Antibody Fv variants against a HicA family toxin

The target is a type II toxin-antitoxin system HicA family toxin: MKAKHRKTLQAVFTKPTLPGIIFSDMESLVIAVGGLIRESEGSRVVFELNGKRLYPHRPHPGKEAKRYQVEELRELLTSQGITP

The starting Fv, with heavy (H:) and light (L:) chains each numbered sequentially, is: VH: EVQLVESGGGLVQPGGSLRLSCAASGFTFSSYTMNWVRQAPGKGLEWVGEINKFNGVYTTHYAESVKGRFTISRDDSKNSLYLQMNSLKTEDTAVYYCARNIVKNDDDDDDDDDRGPWGQGTTVTVSS VL: DIVMTQTPLSLSVTPGQPASISCKSSQSLESSDGSNLLNWVLQKPGQSPQRLIYEASNRFSGVPDRFSGSGSGTDFTLKISRVEAEDVGVYYCMQSPPYWTFGQGTKLEIK

This is the structural model for those sequences.
């Protein structure tokens, strides 16, 4: 796993939940840990990891994930044994 | 004007192959996930598959009934979507539609104006 | 795989009367943001399908307000408050994302 993805992983697990995490960095992290990203209807994206799925909206305007999206990704990663 | 036009349908024997095309115009084709949907005579709509793009990489997904026999591809430079159908069976007889995902929400304006265009369909008949 | 079950499979309605179509999914379609990932599609006789409703209750532009969608989780309803002759066709519920999963369809006829 590249250093950038490890940094993103650390940021996702920081508490209290950070503002300012870039959504596309979360997408790249999902791929880096063996997951899949799919485009869906409108701004909706599918994050899939080991058969578990999230359906976040990409941010518009801007590039930052909402805090609850970061928390959901943290929960997904934790459930699959992935931690910093 | 947004348009999708399917072509390439026809009569083919069981075990044969056929390639369908969908020509797109009036929108930025490369920005959209594209789908194939079919409708057997007198039956409902059945999703066939999609082709999605993420970080310059295309991925495809298929309904179980066609997995391993059908291949979806696209050429964004030609605004074209394709369906290669191999090992055709009589149950593949249907009208085939191409369809775009709905317009992505852009600044909260007008995205509910897009009903997601569908083509008019092309007919595939698989019969001996 | 998710199974979408529509009831009834056929309706015959006097013009001006209401119609109601049920769609049940084998799994919850509610996402974590509270949205329900359920759409309604109409196919008029001899035409290509067209979308009516997205995310359970939002009408697409140009869809008359006599069409309304409701429901959450696994149970969804499409209502037409006053059926008109132009409303004839087959109505499908459809899950998306992750893929497109259609119900069997409900044929609406005028009697």

Every structure and binding outcome here is computed rather than measured.

1. H:N52D, in CDR-H2, is disfavored by the calculation relative to the starting design, which remains the reference, the best design so far. The mutation replaces a neutral amide with a similarly sized carboxylate. Neither design has a reliably placed interface, so contacts cannot explain the result.

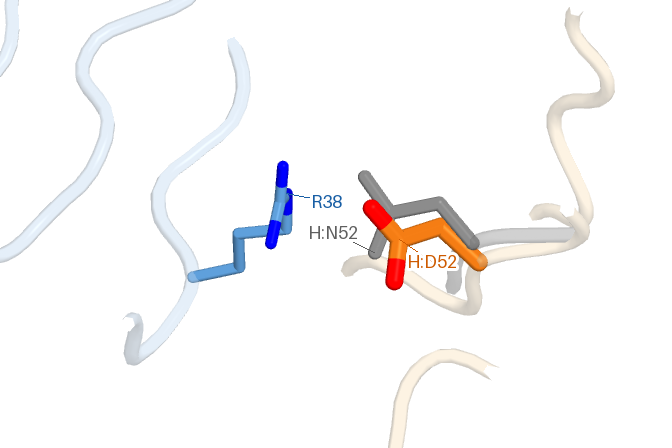
H:N52D near target Arg38, with the old side chain gray, the new one orange and target residues blue. Dashes in these pictures mark polar contacts in a single prediction; the description keeps to bonds found in a majority of the models.

2. H:N101T with H:I102L, both in CDR-H3, gives a poorer predicted binder. One mutation adds branching next to the backbone and the other removes it, which could alter the loop's shape. However, the binding mode is uncertain before and after, and the two effects cannot be separated.

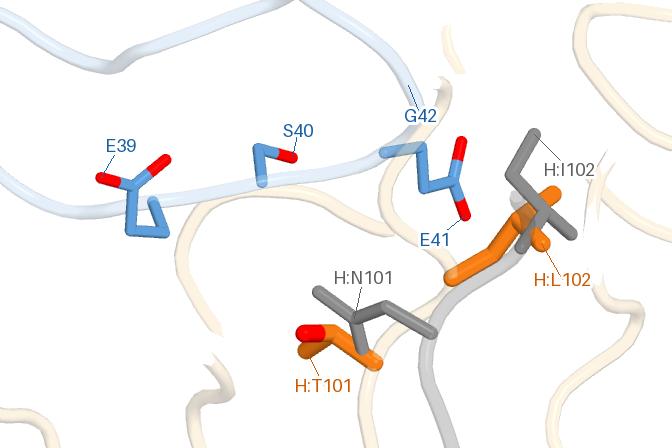
H:N101T and H:I102L with target Glu39, Ser40, Glu41 and Gly42.

3. H:I102W is favored by the calculation and becomes the reference. The complex now has a well-defined pose, in which H:Trp102 lies against target Glu41 and Gly42 and hydrogen bonds to both through its backbone. Glycine leaves the target's main chain exposed, so a broad, flat indole plausibly settles there better than isoleucine and helps position those bonds.

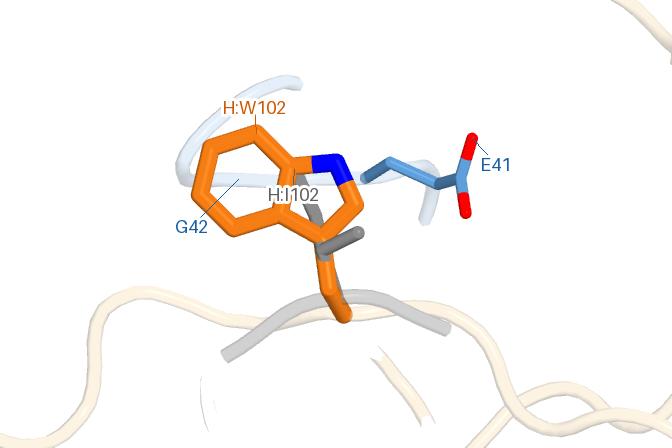
H:I102W with target Glu41 and Gly42.

4. H:F54V in CDR-H2, together with H:V103Q in CDR-H3, makes a far better predicted binder, and both carry forward. H:Phe54 rests on target Ile31 and Ile37, whereas valine contacts Leu36 and Arg38. Nearby, H:Lys53 gains a main-chain hydrogen bond with target Glu39, and H:Asn55 gains a bond to the Gly35 backbone and packing against Leu36. The H:Asn101 bond to target Ser40 and the L:Pro97 contact with Arg44 are lost. Position H:103 only grazes target Gly42 either way. The smaller valine may let CDR-H2 align with the target strand, although neither mutation is tested alone.

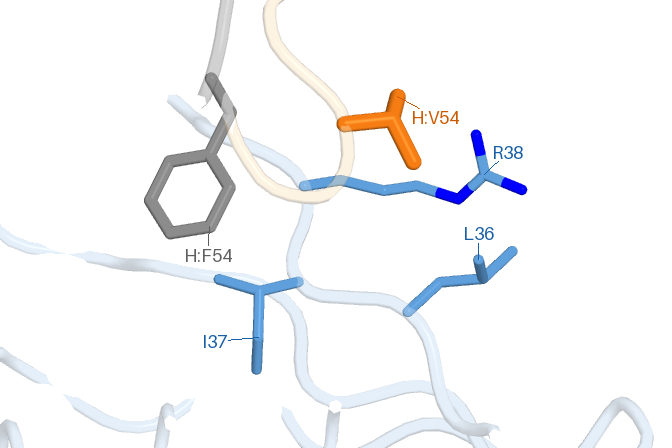
H:F54V with target Leu36, Ile37 and Arg38.

5. H:W102H plus L:D33S, in CDR-L1, is strongly disfavored by the calculation. In the reference, H:Trp102 covers target Glu41 and Gly42, while L:Asp33 forms a salt bridge with target Arg44. The variant can no longer be placed reliably. The smaller ring, the missing charge or both could be responsible.

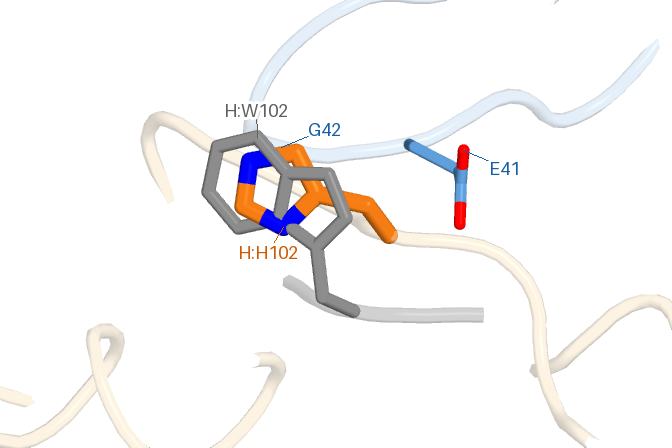
H:W102H, overlaid on the reference pose, with target Glu41 and Gly42.

6. H:N55R, in CDR-H2, yields a poorer predicted binder. The asparagine touches target Ile31 and Leu36 and hydrogen bonds to the backbone of Gly35 and Ile37. Arginine keeps the Ile31 contact but reaches toward target Glu27 for a salt bridge and Ser28 for a hydrogen bond. H:Val54 shifts from target Leu36 to Ile37, and H:Lys53 loses its main-chain bond with Glu39. The short amide appears to hold the loop against the strand in a way the new salt bridge cannot replace.

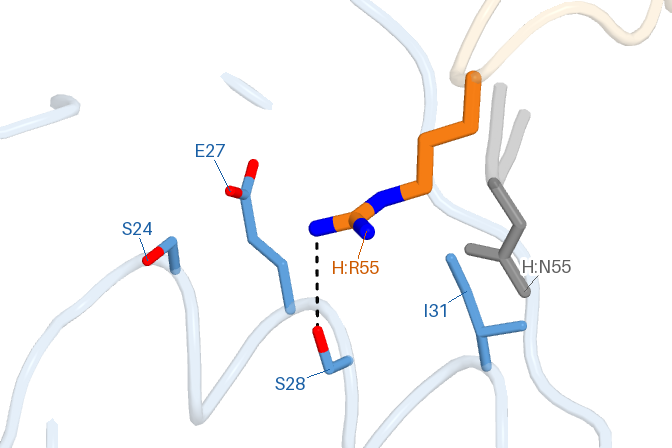
H:N55R with target Ser24, Glu27, Ser28 and Ile31.

7. L:S35T, in CDR-L1, is disfavored by the calculation. Both hydroxyl side chains hydrogen bond to target Arg44, and threonine also packs against it. H:Gln103 gains a bond to the target Ser43 backbone as well. These added contacts do not explain the decline.

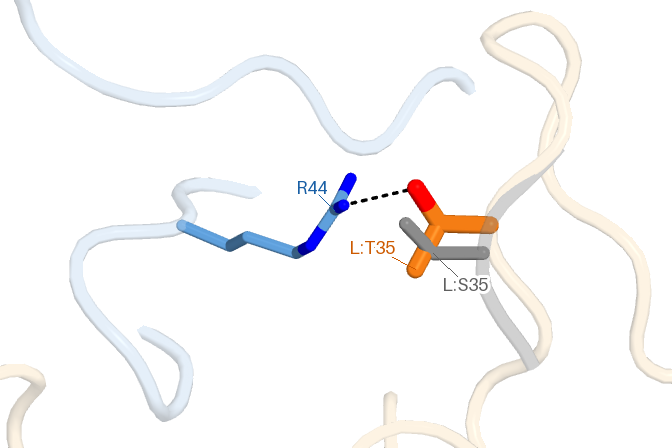
L:S35T with target Arg44.

8. H:V54W in CDR-H2 and H:D106E in CDR-H3 together produce a poorer predicted binder. Tryptophan exchanges valine's contacts with target Leu36 and Arg38 for Glu27, Ile31 and Ile37. The bonds from H:Lys53 to target Glu39 and from H:Asn55 to Gly35 disappear. At H:106, a marginal contact with target His60 gives way to no lasting contact. Tryptophan resembles the earlier phenylalanine here, suggesting that large aromatics displace CDR-H2, though the second mutation may contribute.

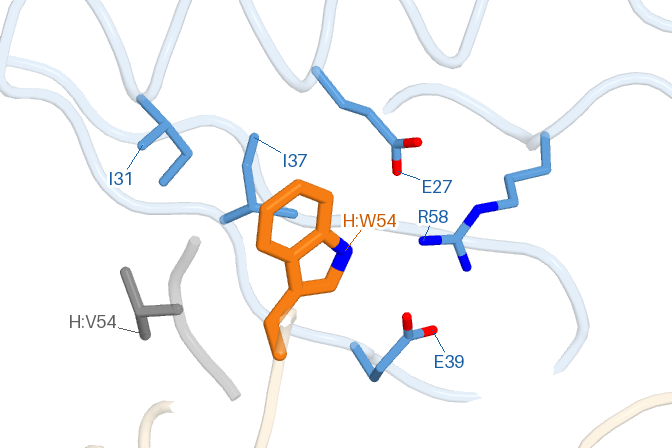
H:V54W with target Glu27, Ile31, Ile37, Glu39 and Arg58.

9. H:D107I in CDR-H3, paired with L:Y99Q in CDR-L3, is disfavored by the calculation. H:Asp107 only brushes target His60 and Pro61, and isoleucine finds no consistent partner. Either residue at L:99 has minimal contact with target Arg38, while L:Pro97 picks up Ser40. Such small differences offer no clear cause.

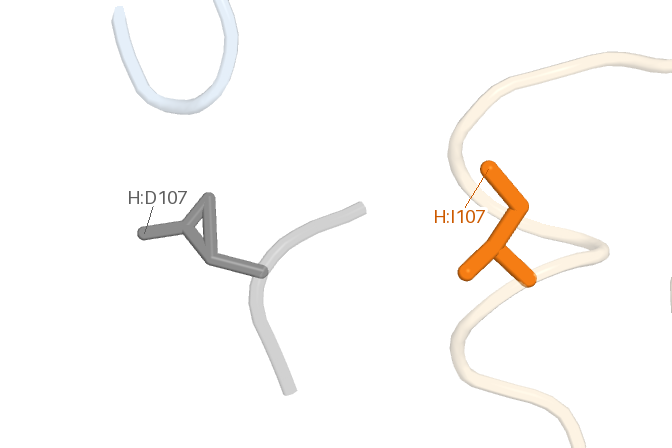
H:D107I, with no target residue near enough to draw.

10. H:N55R combined with H:W102L is a far poorer predicted binder. Arginine again gives up the bonds to target Gly35 and Ile37, and H:Lys53 loses its bond with Glu39. Leucine retains the backbone hydrogen bonds at H:102 but no longer covers target Gly42, and L:Trp100 loses contact with Glu41. The drop exceeds that of H:N55R alone, which suggests that the indole's surface matters beyond the backbone bonds.

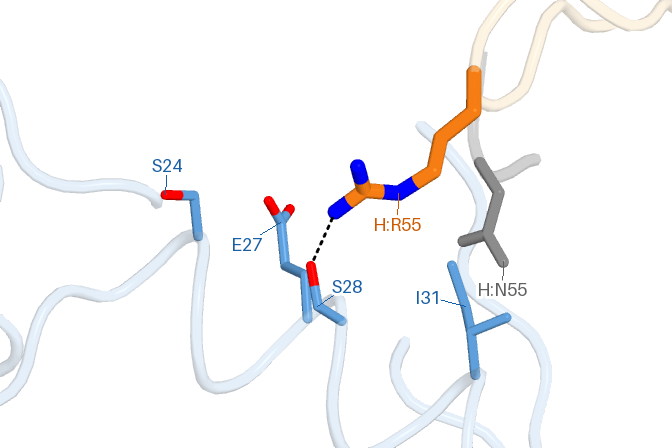
H:N55R in the double mutant, with target Ser24, Glu27, Ser28 and Ile31.

11. L:P97E, in CDR-L3, leaves predicted binding about the same and is not kept. Glutamate preserves proline's contact with target Tyr55 and adds a salt bridge to Arg38 and a hydrogen bond to Ser40. Meanwhile, H:Val54 loses target Arg38 and H:Lys53 loses its bond with Glu39, so gains in one loop may be offset in another.

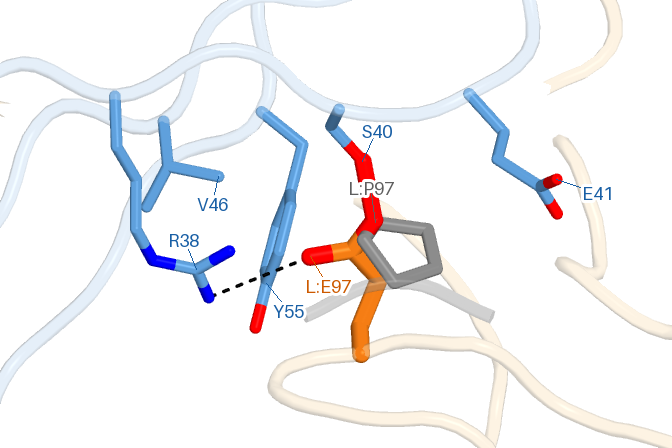
L:P97E with target Arg38, Ser40, Glu41, Val46 and Tyr55.

12. L:P97D is neither favored nor disfavored by the calculation, so proline stays. The shorter acid pairs with target Arg53 and adds a hydrogen bond to the existing Tyr55 contact, while H:Gln103 and H:Lys104 gain bonds to target Ser43. CDR-H2 again loses contacts with target Arg38 and Glu39, consistent with a similar trade.

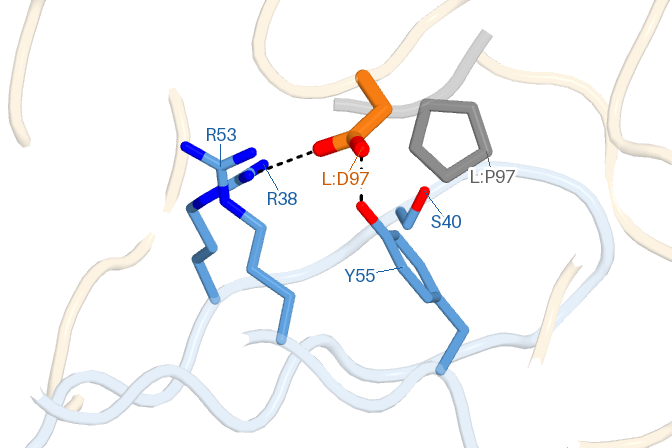
L:P97D with target Arg38, Ser40, Arg53 and Tyr55.

13. H:N55R with L:W100L, in CDR-L3, is heavily disfavored by the calculation. The pair removes the amide that bonds to target Gly35 and Ile37 and the indole that lies against target Glu41, and no dependable pose remains. Since H:N55R alone costs less, L:Trp100 probably helps support the interface, at least in this background.

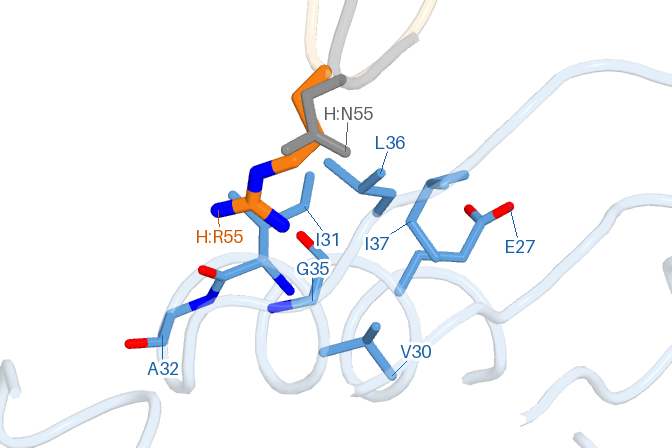
H:N55R, overlaid on the reference pose, with target Glu27, Val30, Ile31, Ala32, Gly35, Leu36 and Ile37.

14. H:N101I in CDR-H3 plus L:S31D in CDR-L1 is a comparable predicted binder, and neither mutation is retained. Isoleucine contacts target Glu41 just as asparagine does. Where L:Ser31 skims target Arg44 and Tyr55, aspartate forms a salt bridge with the first and packs against the second. H:Asp106 gains a backbone bond to target His60, but H:Trp102 loses one to Glu41. The effects may be small or may cancel.

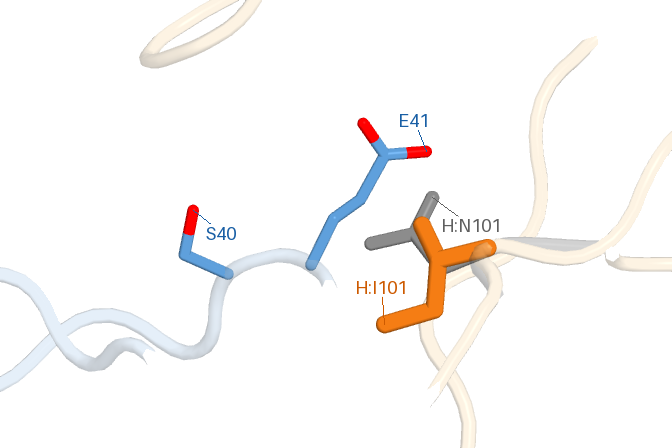
H:N101I with target Ser40 and Glu41.

15. L:S35D makes essentially no difference to the calculation, and the reference stands. A salt bridge replaces serine's hydrogen bond to target Arg44. That arginine already pairs with L:Asp33, so another carboxylate may gain only enough to pay for shedding water and sitting near a like charge.

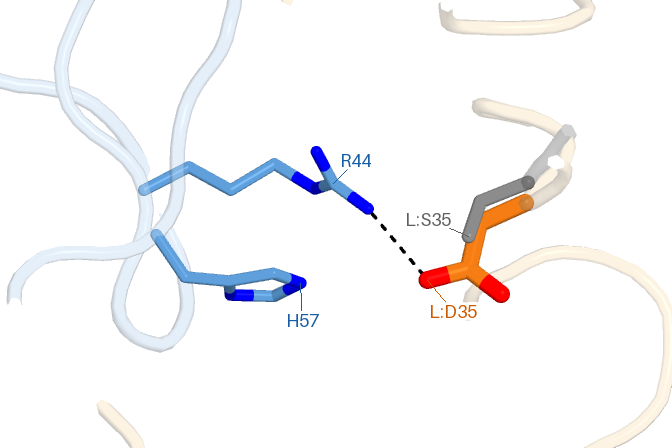
L:S35D with target Arg44 and His57.

16. H:D107G with L:S31G gives a better predicted binder and becomes the reference. Instead of aspartate's faint contacts with target His60 and Pro61, H:Gly107 makes main-chain hydrogen bonds with Gly42 and Ser43. H:Trp102 leaves target Gly42 and gains a further bond to Glu41, which H:Gln103 now contacts too. L:Gly31 only grazes target Tyr55, without serine's slight touch on Arg44. Glycine's backbone freedom plausibly lets CDR-H3 refit around the target loop, but the benefit cannot be assigned to either mutation alone.

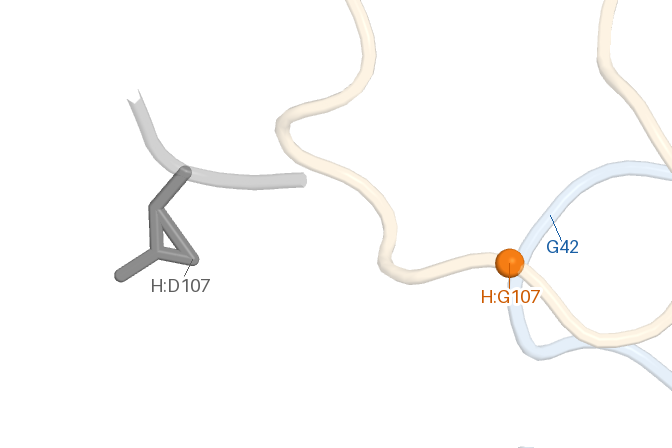
H:D107G with target Gly42.

17. L:S32A, in CDR-L1, is a far poorer predicted binder. Serine packs against target Tyr55 and hydrogen bonds to its backbone and to Glu72, whereas alanine merely rests against Glu72. The heavy chain also shifts, with H:Trp102 returning to target Gly42 and losing its added bond to Glu41. A new salt bridge from L:Arg51 to target Glu41 does not compensate. This single hydroxyl seems to help set the position of the whole Fv.

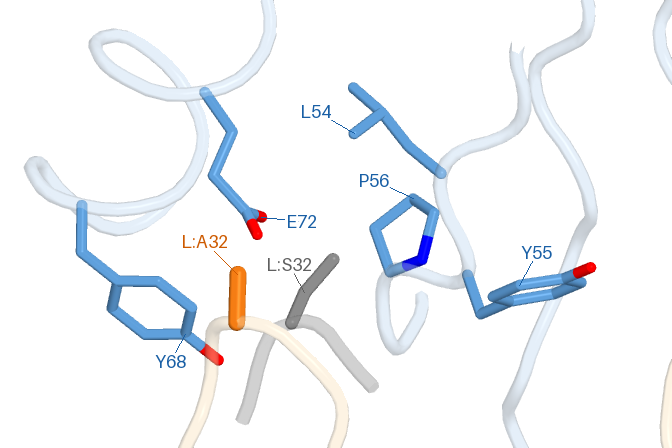
L:S32A with target Leu54, Tyr55, Pro56, Tyr68 and Glu72.

The best design is the reference from step 16, a far better predicted binder than the start, with a confidently modelled interface. It carries H:F54V, H:I102W, H:V103Q, H:D107G and L:S31G: VH: EVQLVESGGGLVQPGGSLRLSCAASGFTFSSYTMNWVRQAPGKGLEWVGEINKVNGVYTTHYAESVKGRFTISRDDSKNSLYLQMNSLKTEDTAVYYCARNWQKNDGDDDDDDDRGPWGQGTTVTVSS VL: DIVMTQTPLSLSVTPGQPASISCKSSQSLEGSDGSNLLNWVLQKPGQSPQRLIYEASNRFSGVPDRFSGSGSGTDFTLKISRVEAEDVGVYYCMQSPPYWTFGQGTKLEIK

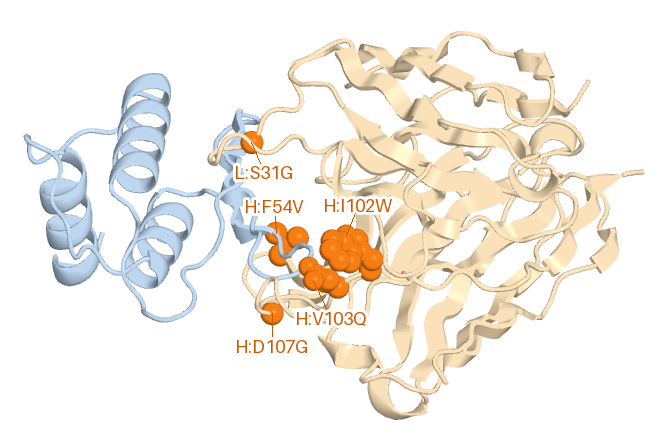
The final complex, with the target pale blue, the binder pale orange and side chains that differ from the start as orange spheres.

The predictions favor a binder that follows the target's backbone from Gly35 to Ser43. In CDR-H2, that means a short amide at H:55 for target Gly35 and Ile37, and apparently a compact hydrophobic residue at H:54, leaving H:Lys53 free to pair with Glu39. In CDR-H3, they favor tryptophan at H:102 against target Glu41, while glycine at H:107, tested only alongside L:S31G, accompanies close backbone pairing with Gly42 and Ser43.

On the light chain, the predictions favor serine's hydroxyl at L:32 for target Tyr55 and Glu72, and probably tryptophan at L:100. Target Arg44 is met by the acids L:Asp33 and L:Glu55 and the small, polar L:Ser35. The substitutions to avoid are arginine at H:55, alanine at L:32, threonine at L:35 and, on evidence that mostly involves paired mutations, large aromatics at H:54 or smaller residues at H:102. Further acids at L:31, L:35 or L:97 form modelled salt bridges without improving predicted binding in the variants tried.